# Fitting a minibinder to a viral CSD domain-containing protein

The binder covers a mixed surface of strands, loops and helix on the CSD domain-containing protein of Florenciella sp. virus SA2. Nonpolar side chains lie there among charged residues and accessible backbone groups.

Target sequence: MQELYQVKWFSKKKGYGFVEGKDHNEYFVHHTDIQVENGFRYLKQGELIVGVPEKMENDKVKLARIASPMEGGHLMCEVEKLNSHSRRENREEDDI

Starting binder, 91 residues: DKYRDAIEAFYLAFLYSRQGDKKKSRYYLKKFLKNYKKLPKKVKKKILKFLGVSSASEKLLIKKLRKKFKKLMKKGSPFEAFEILKSLFKQ

At the start, binder helix 1 meets the target around K44 to L48 and P69 to E80. Helix 2 reaches target E80 and N83, and helix 5 covers the area around target L4 and Q6. All structures and binding effects here are computed predictions, not laboratory measurements. Each step mutates the current lead, the best binder so far.

## Step 1

Q: What does Q19->H/F82->L do to the starting design?

A: Predicted affinity is lower. In helix 1, H19 keeps the hydrogen bond to the target's Q45 backbone but leaves target M76. In helix 5, L82 retains target L48 and P69 while losing L4 and M70. Either mutation could be responsible.

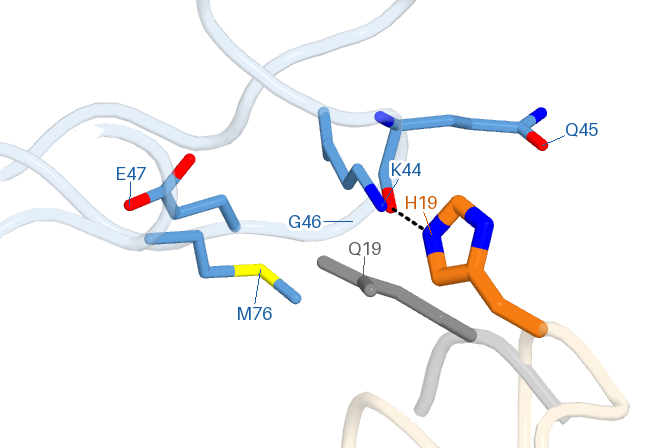
Q19->H near target K44, Q45 and M76, with the old side chain gray, the new one orange and target residues blue. In every panel, a dashed line is a polar contact in that particular model; the text goes by what most predictions agree on, which may be fewer bonds.

## Step 2

Q: How does R4->K/L15->K/R18->Q/Y28->F fare?

A: It is expected to reduce affinity. Binder R18 hydrogen-bonds to target Q6 and the G46 backbone, which the shorter glutamine only grazes. K15 loses target L48 and brings a charge beside nonpolar M76, plausibly another cost. F28 trades a hydrogen bond to target N83 for contact with V79.

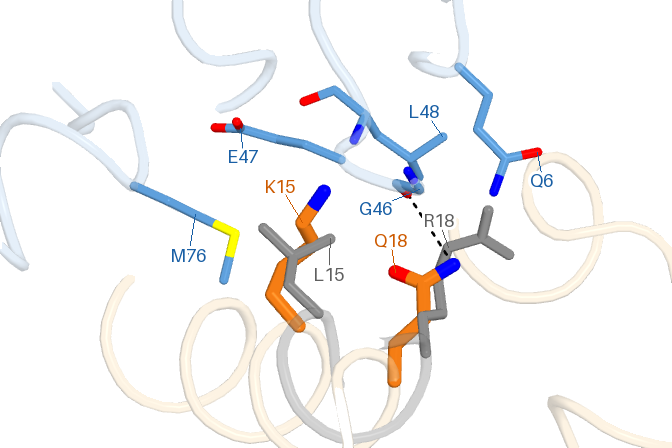
L15->K/R18->Q with target Q6, G46, L48 and M76.

## Step 3

Q: What follows from R4->T/I7->P/R18->K/F79->P?

A: The predicted effect is strongly negative, and the binder cannot be placed reliably. The current lead's F79 rests against target L4, Y5, Q6, G21 and K22. Removing that ring may be costly, and prolines may also distort helices 1 and 5.

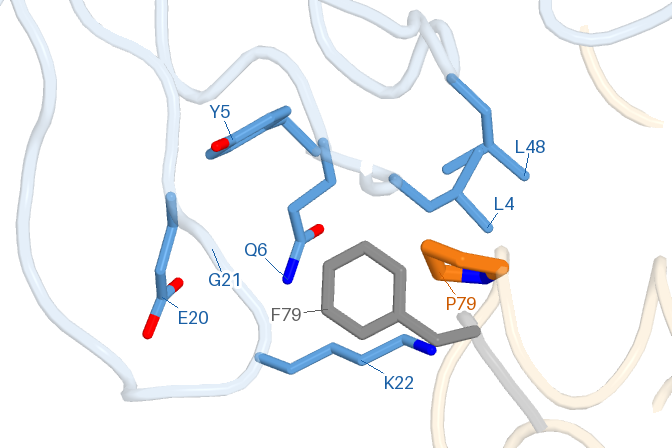
F79->P, overlaid on the earlier design's pose, with target L4, Y5, Q6 and K22.

## Step 4

Q: How does F14->Y/Y16->W/R18->Y/Q19->L, all in helix 1, compare?

A: Predicted affinity is much lower. W16 stays against target M76 and E80 but loses tyrosine's hydrogen bond to E80. Y18 and L19 give up bonds to the target backbone at G46 and Q45. Nonpolar contact seems a poor substitute for these polar links.

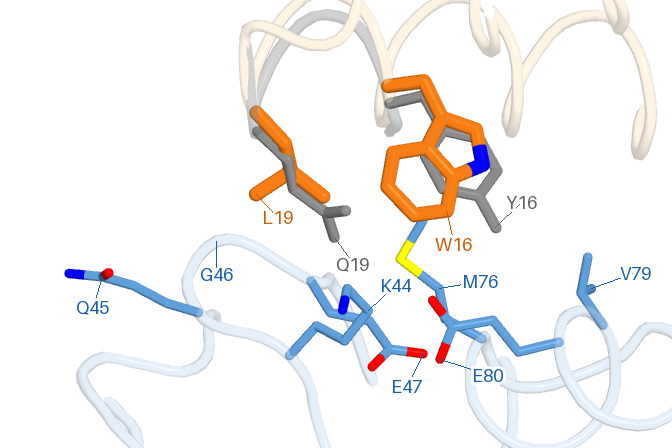
Q19->L/Y16->W with target Q45, G46, M76 and E80.

## Step 5

Q: What is the effect of R18->Q/Q19->M/F79->D/F82->A?

A: It is expected to reduce affinity sharply, and no dependable complex emerges. Two helix 5 rings that cover target L4 and its surroundings become a charge and a methyl group, probably leaving that patch poorly covered. Binder R18 and Q19, both bonded to target backbone, disappear too.

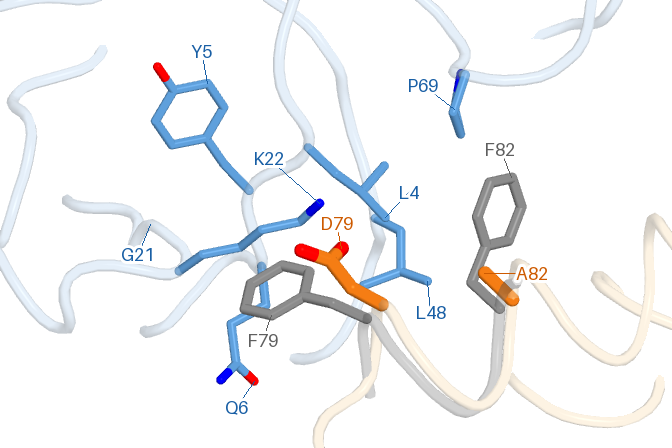
F79->D/F82->A, overlaid on the earlier design's pose, with target L4, L48 and P69.

## Step 6

Q: What happens with E8->K/Y16->R?

A: The predicted effect is negative. Binder E8 hydrogen-bonds to the side chain and backbone of target H74, whereas K8 hardly meets that loop. R16 forms a salt bridge with target E80, but repulsion from nearby target K44 may offset it.

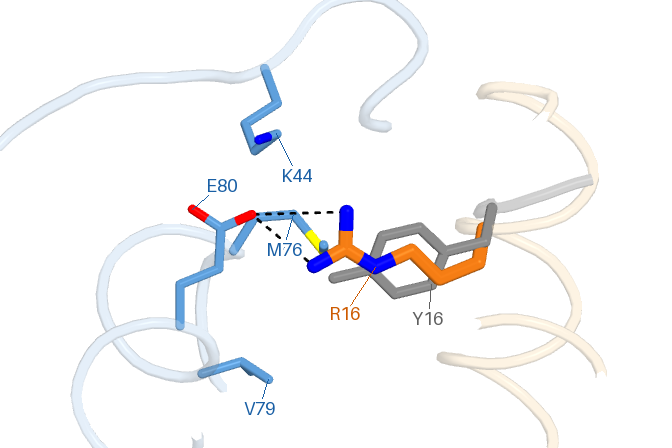
Y16->R with target K44, M76 and E80.

## Step 7

Q: Does R4->Y/L15->R/Q19->D/F79->W change the prediction?

A: Predicted affinity is far lower, and the binding arrangement is too uncertain to read contacts from. Charges replace binder L15 and Q19 beside nonpolar target M76, and tryptophan may be too bulky for the site that binder F79 occupies.

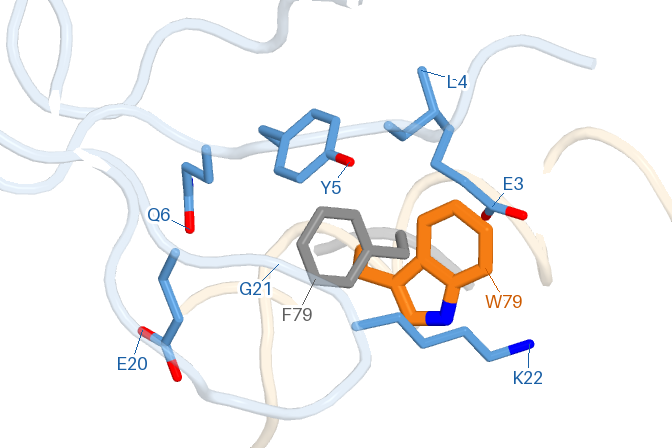
F79->W with target L4, Y5, Q6 and K22.

## Step 8

Q: What comes of E8->I/Q19->N/P40->A/V53->A?

A: The predicted effect is strongly negative, with no trustworthy placement. Isoleucine's side chain cannot hydrogen-bond to target H74, and asparagine may fall short of target Q45. The binder's loop residues P40 and V53 have no lasting target contact, though they could influence its fold.

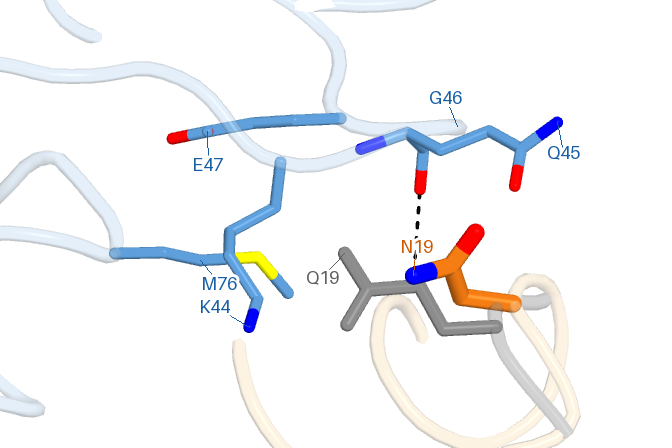
Q19->N with target K44, Q45 and M76.

## Step 9

Q: How does the design respond to Y11->M/L15->W/K24->Y/F79->R?

A: These mutations are expected to reduce affinity greatly, and the binder's position becomes uncertain. They remove the Y11 hydroxyl that bonds to the target's L48 backbone and the K24 charge that pairs with target E80. Arginine probably also replaces F79 poorly beside target L4.

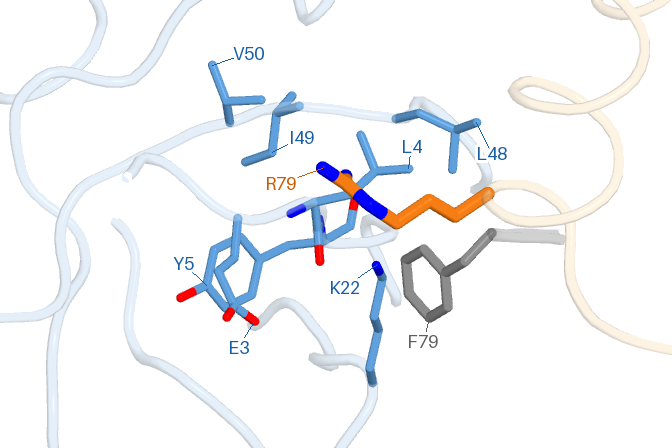
F79->R, overlaid on the earlier design's pose, with target L4, Y5, K22 and L48.

## Step 10

Q: What about R4->M/Y11->E?

A: Predicted affinity is much lower, and no reliable complex is found. In the current lead, R4 only skims the target, while Y11 lies against target P69 and M70 and bonds to the L48 backbone. Exchanging that ring for a short acid is the likelier cause.

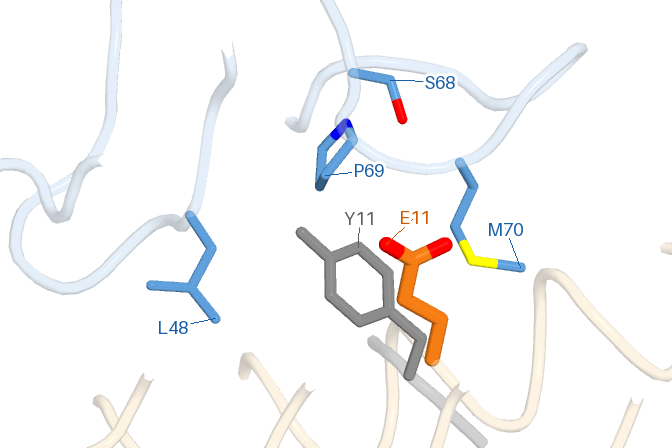
Y11->E with target L48, P69 and M70.

## Step 11

Q: Where does K24->Q/F82->M leave the design?

A: The predicted effect is negative. Q24, in helix 2, removes a like charge near target K44 but also the salt bridge to E80. M82 keeps only target L48. Binder R18 loses its hydrogen bonds as well, so the cost may be spread across the interface.

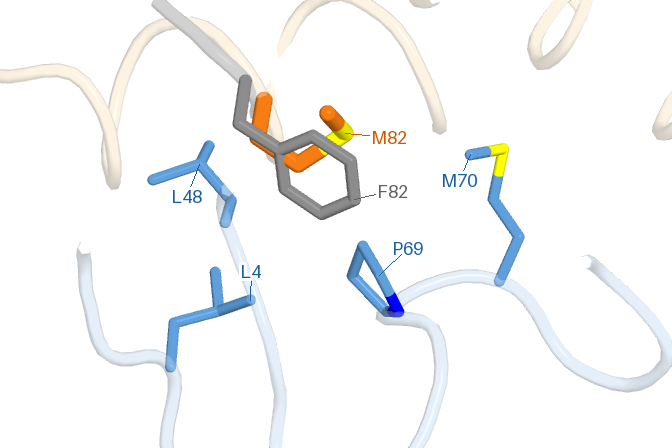
F82->M with target L4, L48, P69 and M70.

## Step 12

Q: What does I7->G/S17->E do?

A: It is expected to enhance affinity, and this variant becomes the current lead. The contacts do not explain why. Both positions lie in helix 1, where residue 7 only brushes target M70 before and after, and residue 17 has no consistent target partner.

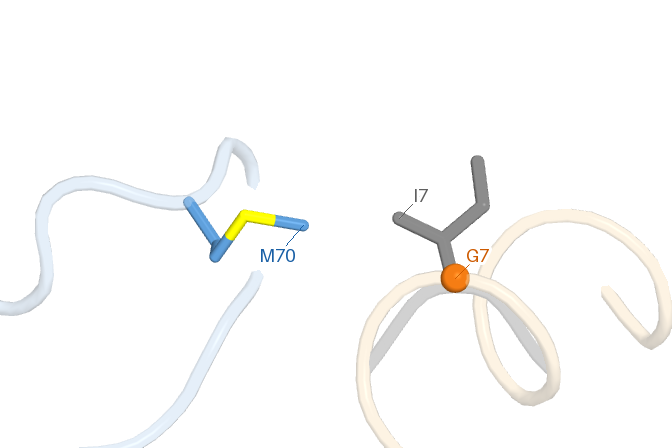
I7->G beside target M70.

## Step 13

Q: How does L15->M/F82->V compare with the current lead?

A: Predicted affinity is lower. M15 keeps target L48 and M76 but loses E47, while V82 keeps target L4, L48 and P69 but loses M70. These modest shifts do not show which mutation is responsible.

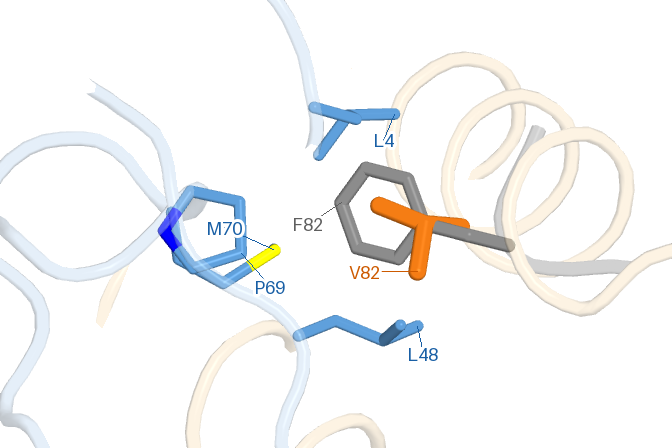
F82->V with target L4, L48, P69 and M70.

## Step 14

Q: What results from E8->S/L60->E/F82->V/K86->I?

A: Predicted affinity is higher, and all four mutations pass into the current lead. In helix 5, I86 settles against target M1 and P69, where lysine made little contact, perhaps compensating for the smaller V82. S8 keeps the bond to the target's H74 backbone, though not to its side chain, and binder R4 gains a salt bridge with target E71. E60, in helix 4, is off the interface. No single mutation can take the credit.

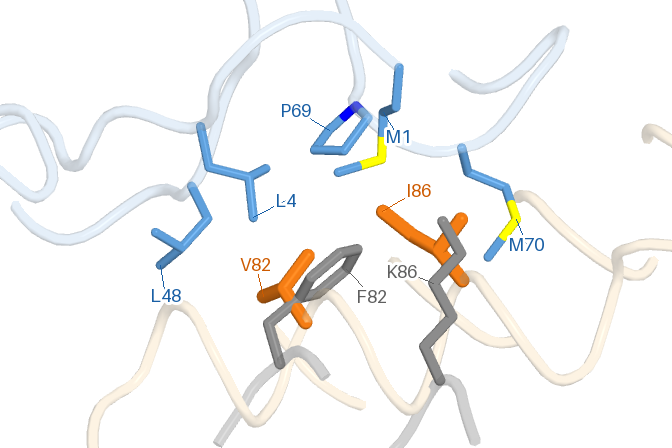
F82->V/K86->I with target M1, L4, L48 and P69.

## Step 15

Q: How does G7->H/L15->Q/Y16->L/K23->L fare?

A: The predicted effect is strongly negative. L16 retains target M76 but loses V79 and the hydrogen bond to E80, and binder S8 lets go of target G73 and H74. New links from H7 to target M70 and from Q15 to the target's L48 backbone apparently cannot compensate.

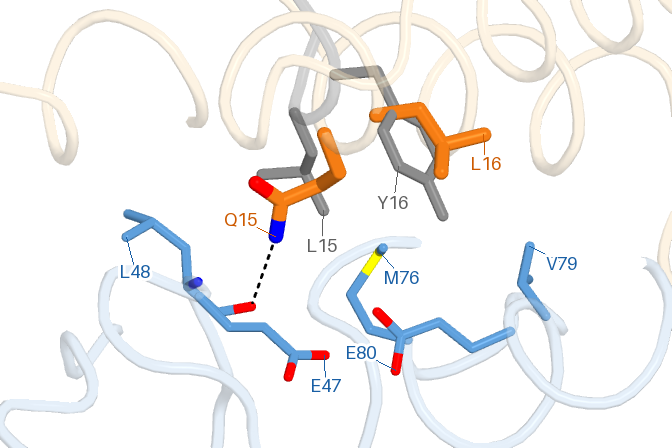
Y16->L/L15->Q with target L48, M76, V79 and E80.

## Step 16

Q: What happens with Y16->F/K31->G?

A: The pair is expected to reduce affinity. F16 still meets target M76 and V79 but lacks the hydroxyl that bonds to E80. Binder R4 and S8 also lose their links to the target, although Y3 gains contacts. G31 is off the interface but may loosen helix 2, so the hydroxyl's role is not isolated.

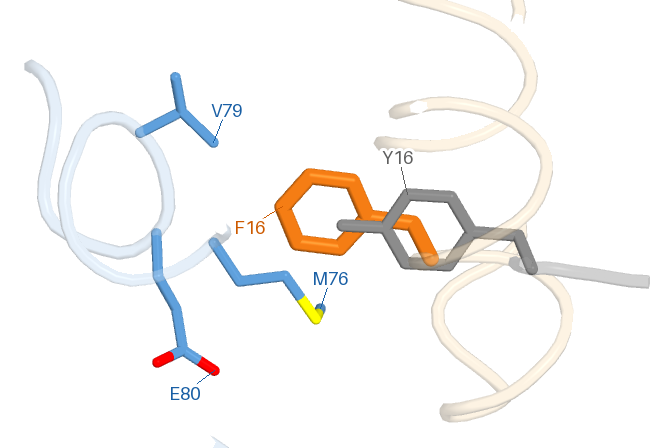
Y16->F with target M76, V79 and E80.

## Step 17

Q: What is the effect of Y27->F/F79->Y/E83->Q/F89->Y?

A: Predicted affinity is far lower. Q83 loses a salt bridge with target K22. Yet Y79 keeps the ring's contacts and adds bonds to the target backbone at E20 and G21, Y89 stays on target M70, and F27 reaches target I96. The contacts poorly explain so large a drop.

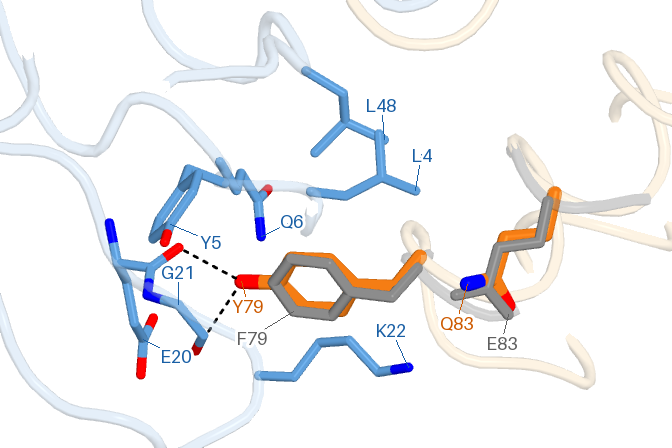
F79->Y/E83->Q with target L4, E20, G21 and K22.

## Step 18

Q: How does S8->E/L15->M/Q19->K/I62->V compare?

A: It is expected to reduce affinity greatly. E8 regains its bond to the target's H74 side chain, but M15 and K19 both leave target M76. K19 swaps the bond to target Q45 for a salt bridge with E80, close to like-charged K44, and binder Y16 loses its hold on E80. Disruption around target M76 probably outweighs the gains.

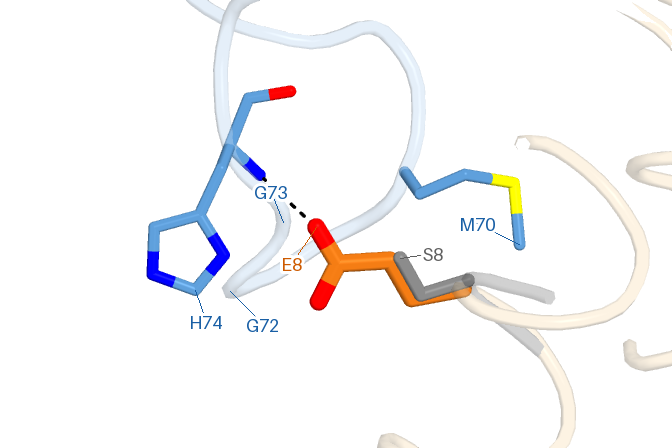
S8->E with target G72, G73 and H74.

## The resulting design

The best design comes from step 14 and carries I7->G/E8->S/S17->E/L60->E/F82->V/K86->I. Its predicted affinity is higher than the starting binder's, and its interface is modelled with confidence.

Final sequence: DKYRDAGSAFYLAFLYERQGDKKKSRYYLKKFLKNYKKLPKKVKKKILKFLGVSSASEKELIKKLRKKFKKLMKKGSPFEAVEILISLFKQ

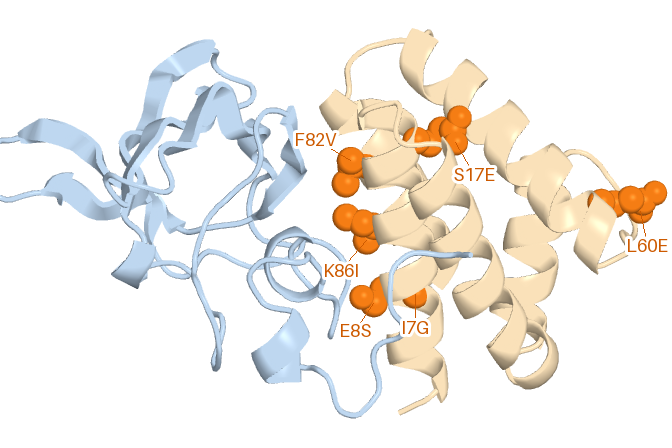
The final complex, with the target pale blue, the binder pale orange and side chains that differ from the start as orange spheres.

## What this target wants from a binder

On helix 1, the predictions favor nonpolar contact combined with hydrogen bonds, especially to target backbone. Binder Y11 covers target P69 and M70 while bonding to L48, and binder Y16 covers target M76 and V79 while bonding to E80. Binder leucines 12 and 15 also meet M76. Polar S8, R18 and Q19 reach the target backbone at H74, G46 and Q45, respectively.

On helix 5, they favor phenylalanine at 79 against target L4 to Q6, an acid at 83 beside target K22, and nonpolar residues at 82, 86 and 89. Valine serves at 82 in the combination that includes I86.

The predictions argue against helix prolines, charges at binder positions 11, 15 and 79, and replacing Y16, R18 or Q19. Because every step combines mutations, these preferences remain inferences about individual positions.